# Redesigning a minibinder against a Hydrogenibacillus DUF1499 protein

The target is a DUF1499 domain-containing protein from Hydrogenibacillus.

Target sequence: MTERAVPGPGYWLSRLVLGREESRDDAPYPALRTRYYREPKRRTFEAAKVLVEAGVFGLRPVHVDGERGEIVALRRTRWGTIDVTLTVYALQPFESAVDMLTARRGALGDFGAGYRLIAAMFRALDGRLRPAEPLR

Starting binder: MSYHEKVFSKGFYLAFRFSKYLSEAEYAKLLRFLRHAAERVPNPTPETLRFLFGNFFGEKLFKKVEPEFDRIVEKL

This is the structural model for those sequences.
Amino acid sequence: MTERAVPGPGYWLSRLVLGREESRDDAPYPALRTRYYREPKRRTFEAAKVLVEAGVFGLRPVHVDGERGEIVALRRTRWGTIDVTLTVYALQPFESAVDMLTARRGALGDFGAGYRLIAAMFRALDGRLRPAEPLR
Amino acid sequence: MSYHEKVFSKGFYLAFRFSKYLSEAEYAKLLRFLRHAAERVPNPTPETLRFLFGNFFGEKLFKKVEPEFDRIVEKL
């Protein structure tokens, strides 16, 4: 798989039928890669919680569990409702990770909303938290 | 075997041993967590493993399994 900075036309066409998107370490696009921060879990979680509770990107919190590091939220769009899960992991006392999962309800794709939501949330977190140093 | 593979090996073993306390969804989350740990935590000391699993399980569950966990980790 050739690594690309942004998705090409094939990716966007797939979003007509694919409703689920997620971050992961091996994501082909940097915008969808798991975020690592030089911050304790508590700090990273609070930053994410503040953003979701403020309603940024149209998110509305459904469930917030600080001990498990989980925020479940919804985003209503003209194309339907997107379920969102944001998870914060404690890797070291001062290192944490963030993953996101989006899933549009219904039989149709998310029309790219998942990519845009994850990218926007990660961009916001990157501006508020110190990035972890690359290991490789 | 790479350093990352050593972390995976011990972490996956512990995940398997304690999967009986987890739902299928929780176990999948644990495995995803351990993949991140393998990428970022270069030294899989017993203390590191205890930190990772303690934070994953939370205080309530981890206190219940802690003697078993520590006994197993000591022998790794």

All structures here are computer models, and the binding outcomes are predicted from them rather than measured.

## Candidate 1: R40S and N55D

With R40S and N55D together, predicted binding is reduced relative to the starting design, which is our baseline. The binder's Arg40, in helix 2, lies against the target's Tyr36, Leu91, Glu95 and Leu135. It also forms a salt bridge with Glu95 and a hydrogen bond to the backbone of Glu133. In helix 3, the binder's Asn55 rests on target Ala90.

The variant has no reliable docked position, so its contacts can't be read. Serine lacks arginine's reach and charge, which is a plausible cause, though the new aspartate may contribute.

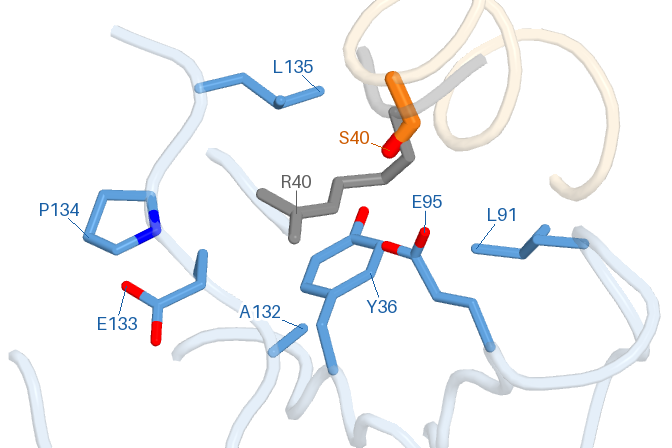
R40S on the earlier pose near target Tyr36, Leu91 and Glu95, with the old side chain gray, the new one orange and target residues blue. Throughout, dashed lines are the polar contacts of just the one model drawn; the text goes by what most predictions agree on, which may be fewer bonds.

## Candidate 2: H4R, R40H and F51L

This candidate combines H4R, R40H and F51L, and it scores below the baseline. In the baseline, the binder's His4 in helix 1 touches and hydrogen-bonds to target Arg136, while Phe51 in helix 3 covers the target's Ala90, Leu91, Gln92 and Pro93.

Again the model can't place the binder with confidence. Arg4 could bring like charges together, histidine is shorter than Arg40 and mostly neutral, and leucine offers less surface than Phe51. Any of these could be responsible.

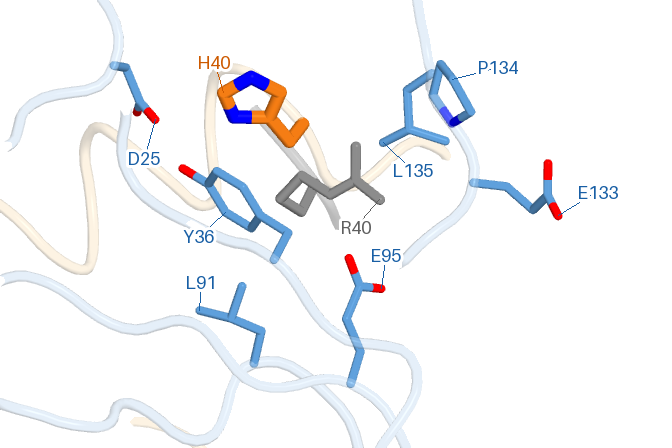
R40H overlaid on the earlier pose, near target Tyr36, Leu91, Glu95 and Leu135.

## Candidate 3: E39D and L52E

Making E39D and L52E reduces predicted binding. The binder's Glu39, in helix 2, only grazes target Asp25, Tyr36 and Leu135, whereas Leu52 in helix 3 makes a hydrophobic contact with target Leu91.

No dependable pose emerges. Burying a glutamate against a leucine is usually costly, so L52E is the likelier culprit, but it isn't tested alone.

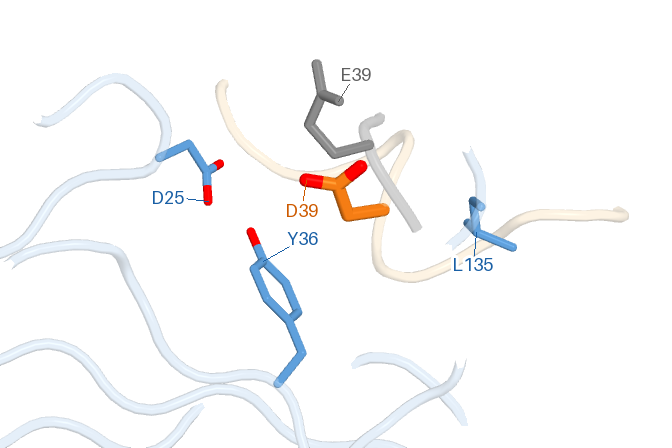
E39D overlaid on the earlier pose, beside target Asp25, Tyr36 and Leu135.

## Candidate 4: A37M and E39D

Pairing A37M with E39D gives a design that scores below the baseline. The binder's Ala37, in helix 2, just brushes target Leu91, and Glu39 has only the light contacts described above.

The variant's placement is uncertain. Methionine may need more room than position 37 offers, although the shorter acid at 39 can't be ruled out as the cause.

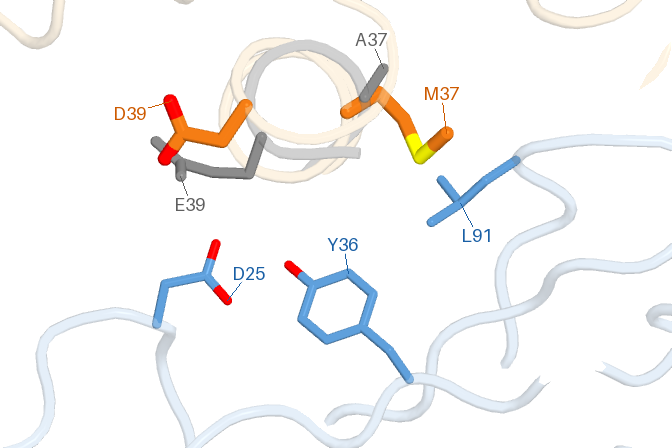
E39D and A37M on the earlier pose, with target Asp25, Tyr36 and Leu91.

## Candidate 5: A37S

With the single change A37S, predicted binding is improved. Serine adds a hydroxyl and little bulk, and it lightly touches target Gln92 as well as Leu91.

The bigger difference is that the whole binder shifts. Its Lys29 gains a hydrogen bond to target Tyr89 and a salt bridge with Asp99, and its Arg32 settles against target Asp25. The binder's His36 gives up its hydrogen bonds to target Asp25 and Tyr36, along with its contact with Thr34. The benefit probably comes from this repositioning, though the serine's own contacts don't explain the move. A37S joins the baseline.

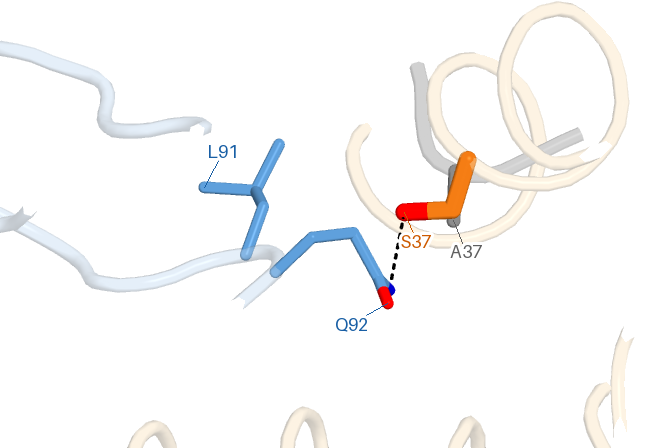
A37S beside target Leu91 and Gln92, with the old binder laid onto the new pose.

## Candidate 6: H36Y

Next comes H36Y, and predicted binding is sharply reduced. In the current pose, the binder's His36 in helix 2 sits against target Tyr36 and Leu91 and hydrogen-bonds to Glu95.

With tyrosine there, the model finds no convincing arrangement. The longer ring may be unable to keep histidine's contacts among its present neighbors.

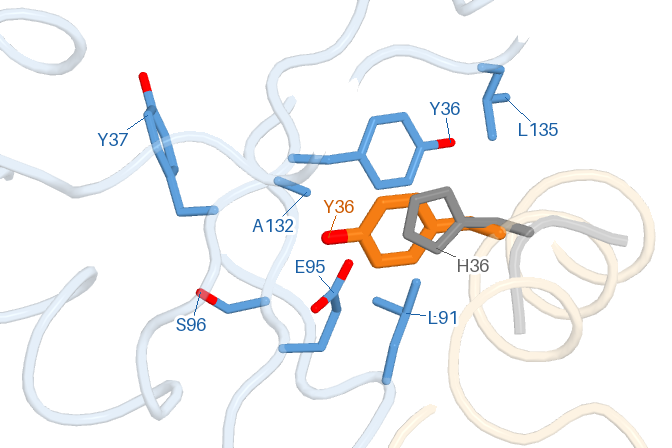
H36Y overlaid on the earlier pose, near target Tyr36, Leu91 and Glu95.

## Candidate 7: F33L and H36Y

When F33L accompanies H36Y, predicted binding is greatly improved. The binder's Phe33, one helical turn from position 36, had spread across target Tyr36, Tyr89, Leu91 and Ala97. Leu33 rests only on Tyr89.

The pose shifts, and the binder's new Tyr36 lies against target Asp25, Thr34, Tyr36, Tyr89 and Asp99, with hydrogen bonds to Thr34 and Asp99. A ring tipped with a hydroxyl suits this mix of aromatic and polar residues. The binder's Lys29 leaves target Tyr89 and Asp99, forming a salt bridge with Glu70 and touching and hydrogen-bonding to Thr87.

Only F33L separates this design from candidate 6, so the value of the tyrosine depends on its neighbor. Leucine may let helix 2 settle where the tyrosine fits. Both changes are carried forward.

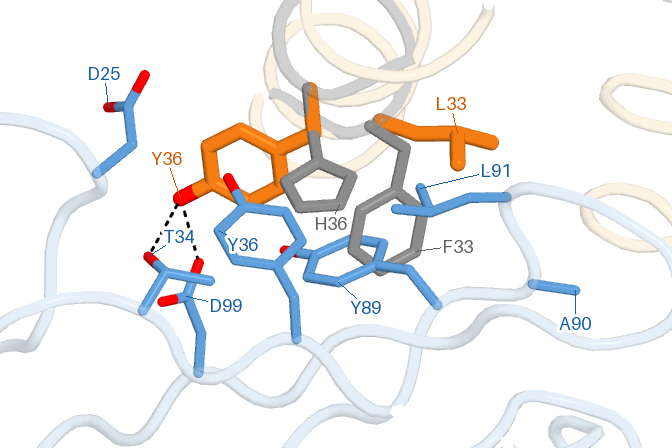
H36Y and F33L near target Thr34, Tyr36, Tyr89 and Asp99, with the old binder laid onto the new pose.

## Candidate 8: A25T, E39K and P42K

The combination of A25T, E39K and P42K scores above the baseline. Neither binder position 25 in helix 2 nor position 42 in the following loop makes lasting contact with the target, before or after.

At position 39, a glutamate that merely grazed target Leu135 becomes a lysine that forms a salt bridge with target Asp25. That charge pairing is the most visible explanation, though the other changes could act indirectly. All three enter the baseline.

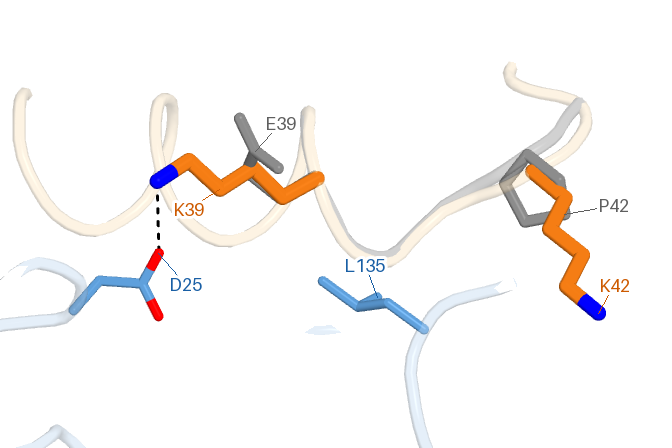
E39K and P42K, shown with target Asp25 and Leu135.

## Candidate 9: Y36S and F56E

Introducing Y36S and F56E leaves predicted binding greatly reduced. The binder's Ser36 hydrogen-bonds to target Asp25 and Tyr36, but it loses the ring's broad packing and the bonds to Thr34 and Asp99. In helix 3, the backbone of Phe56 had hydrogen-bonded to target Arg68, and Glu56 keeps no stable contact.

Elsewhere, the binder's Lys29 loses its bond to target Thr87, Arg32 its salt bridge with Glu22, and Arg40 its packing on Glu95. Removing the central ring probably loosens helix 2, though F56E may share the blame.

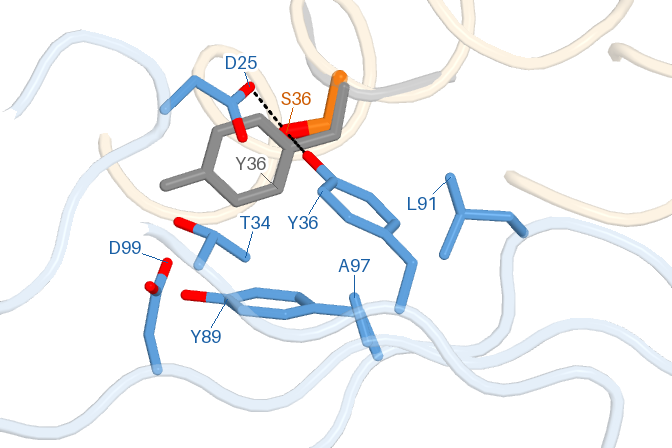
Y36S among target Asp25, Thr34, Tyr36, Tyr89 and Asp99.

## Candidate 10: L33Y and S37A

With L33Y and S37A, predicted binding is essentially unchanged. The binder's Tyr33 extends from target Tyr89 to Ala90 and Leu91 and hydrogen-bonds to the Ala90 backbone. Ala37 brushes target Leu91 much as serine did.

The backbones of binder Arg40 and Glu59 gain hydrogen bonds to target Gln92 and Glu67, respectively, while the binder's Lys29 trades its bond to Thr87 for contact with Tyr89. These added contacts bring no net gain, and the baseline stays. Since a large ring fits at 33 here, size alone can't explain the earlier trouble with phenylalanine.

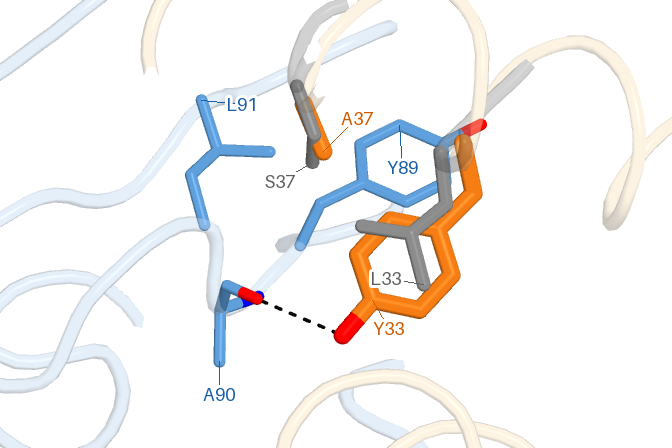
L33Y and S37A beside target Tyr89, Ala90 and Leu91.

## Candidate 11: R40E

On its own, R40E scores far below the baseline. The binder's Arg40 had kept its packing against target Tyr36, Leu91, Glu95 and Leu135, its salt bridge with Glu95 and its bond to the Glu133 backbone.

The variant can't be docked reliably. Glutamate is shorter, can't donate that hydrogen bond and would be expected to repel Glu95. Together with the serine and histidine candidates, this suggests the site needs both length and positive charge.

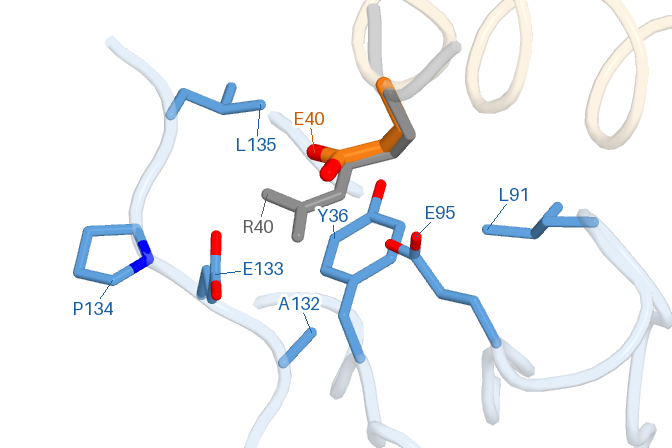
R40E overlaid on the earlier pose, near target Glu95, Glu133 and Leu135.

## Candidate 12: S37Y and F56L

After S37Y and F56L, predicted binding is strongly reduced. In the baseline, the binder's Ser37 sits at the edge of target Leu91, and Phe56 bonds to target Arg68 through its backbone.

There is no trustworthy pose to inspect. Leucine could in principle keep a backbone bond, so crowding by Tyr37 seems more likely. That echoes the methionine candidate, although neither isolates position 37.

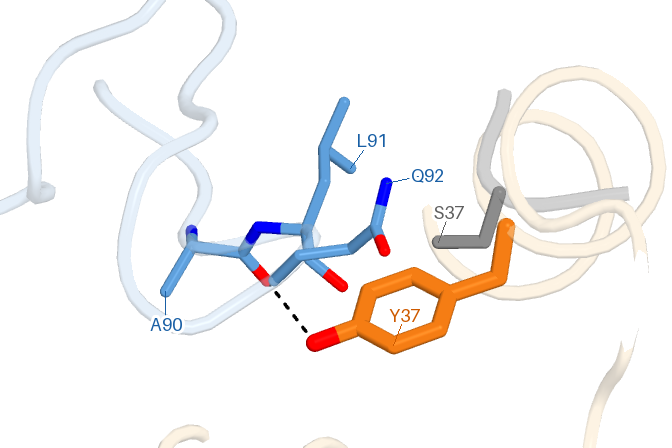
S37Y near target Ala90, Leu91 and Gln92.

## Candidate 13: S37D and V41R

The design carrying S37D and V41R scores below the baseline. The binder's Asp37 still only skims target Leu91. In the loop after helix 2, Arg41 keeps valine's contact with target Gln92 and adds a hydrogen bond to the Leu91 backbone.

The binder's Lys29 picks up contact with target Tyr89, but Arg40 no longer lies against Leu91 and Glu95. Disturbing that arginine, or putting a charge beside a leucine, may cost more than the new bond returns.

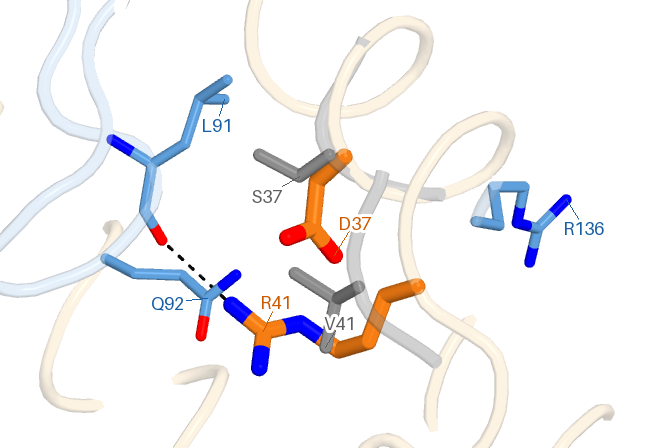
V41R and S37D, shown with target Leu91, Gln92 and Arg136.

## Candidate 14: F57L

F57L leaves predicted binding about unchanged. The binder's Phe57, in helix 3, has only glancing contact with target Arg68, and the same is true of leucine. Binder Lys29 gains contact with target Tyr89, to no clear effect. The ring at 57 appears to add little to the interface, and the baseline stands.

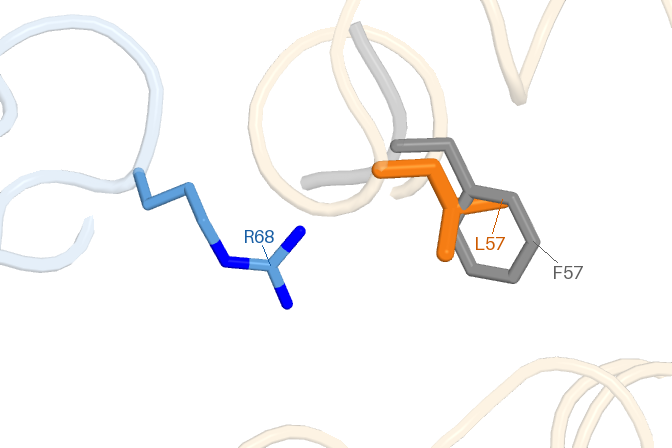
F57L next to target Arg68.

## Candidate 15: F57D

With F57D, the design scores about level with the baseline. The binder's Asp57 grazes target Glu67 and Arg68 without forming a salt bridge.

Nearby, binder Asn55 leaves target Ala90 and makes a backbone hydrogen bond to target Lys41. The binder's Glu26 and Arg32 come to rest on target Arg68 and Tyr89, respectively. Tolerance of both leucine and aspartate suggests that position 57 is peripheral. The change isn't kept.

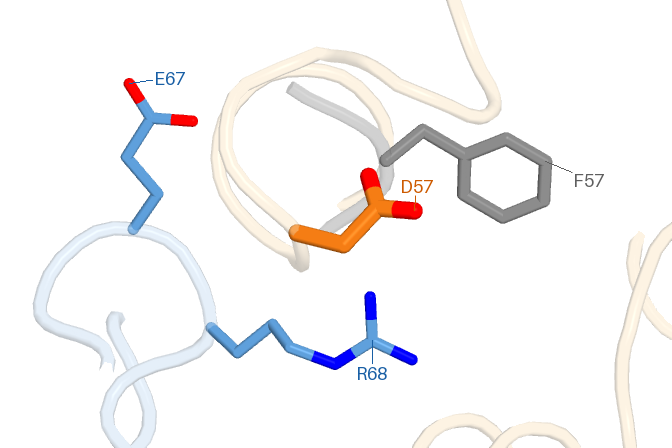
F57D beside target Glu67 and Arg68.

## Candidate 16: K29E and Y36F

Combining K29E with Y36F greatly reduces predicted binding. The binder's Lys29 had paired with target Glu70 and bonded to Thr87, and Glu29 instead puts a negative charge close to Glu70.

The binder's Phe36 still lies against target Asp25, Thr34, Tyr36 and Tyr89, and now touches Leu91. Without a hydroxyl, however, it loses the hydrogen bonds to Thr34 and Asp99. Both changes remove polar partners, and their costs can't be separated.

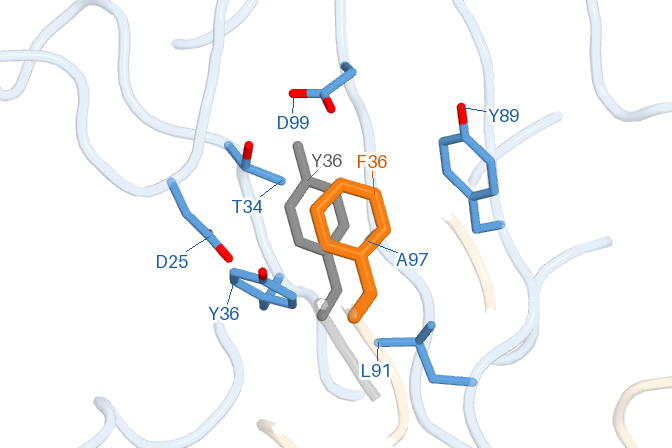
Y36F among target Thr34, Tyr36, Tyr89, Leu91 and Asp99.

## Candidate 17: R32M and N55R

With R32M and N55R, the design scores far below the baseline. The binder's Arg32, in helix 2, had formed salt bridges with target Glu22 and Asp99 and a hydrogen bond to the Ser23 backbone. Methionine replaces these with a nonpolar contact on target Tyr89.

The binder's Arg55 only brushes target Glu67 and Ala90, where asparagine sat snugly on Ala90. Binder Tyr36 gains contact with target Leu91, and Lys29 loses its bond to Thr87. Leaving the acidic patch without its arginine is the likely cost, though N55R may add to it.

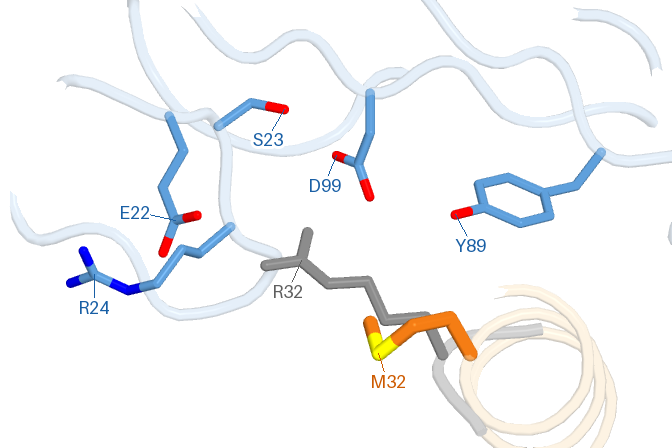
R32M near target Glu22, Ser23, Tyr89 and Asp99.

## What this target wants from a binder

The best design overall is candidate 8, which carries A25T, F33L, H36Y, A37S, E39K and P42K. Its interface is modeled with confidence, and its predicted binding is greatly improved over the start.

Final binder: MSYHEKVFSKGFYLAFRFSKYLSETEYAKLLRLLRYSAKRVKNPTPETLRFLFGNFFGEKLFKKVEPEFDRIVEKL

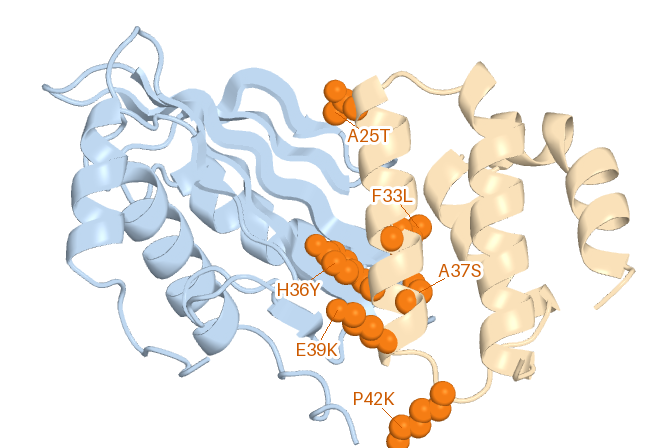
The final complex, with the target pale blue, the binder pale orange and side chains that differ from the start as orange spheres.

The predictions favor a helix 2 that presents long, positive side chains to the target's acids. Binder Lys29 meets Glu70, Arg32 meets Glu22 and Asp99, Lys39 meets Asp25, and Arg40 meets Glu95. The evidence is most direct for Arg40, the only one of these changed alone.

Among those charges, the models favor tyrosine at binder position 36, with its ring on target Tyr36 and Tyr89 and hydrogen bonds to Thr34 and Asp99. It works with leucine at 33, or with tyrosine at 33 alongside Ala37, but not with phenylalanine in the one setting tried. Position 37 fares best small and uncharged.

The binder's Val41, Phe51, Leu52 and Asn55 cover the target's stretch from Ala90 to Pro93, and the backbone of Phe56 bonds to target Arg68. Keeping this region uncharged, with hydrophobic side chains at 51 and 52, fits the predictions, though these positions are only changed in combinations. Position 57 is permissive.

The predictions argue against acids at binder positions 29 and 40, removing the charge at 32, bulk or charge at 37, and dropping the ring or hydroxyl at 36.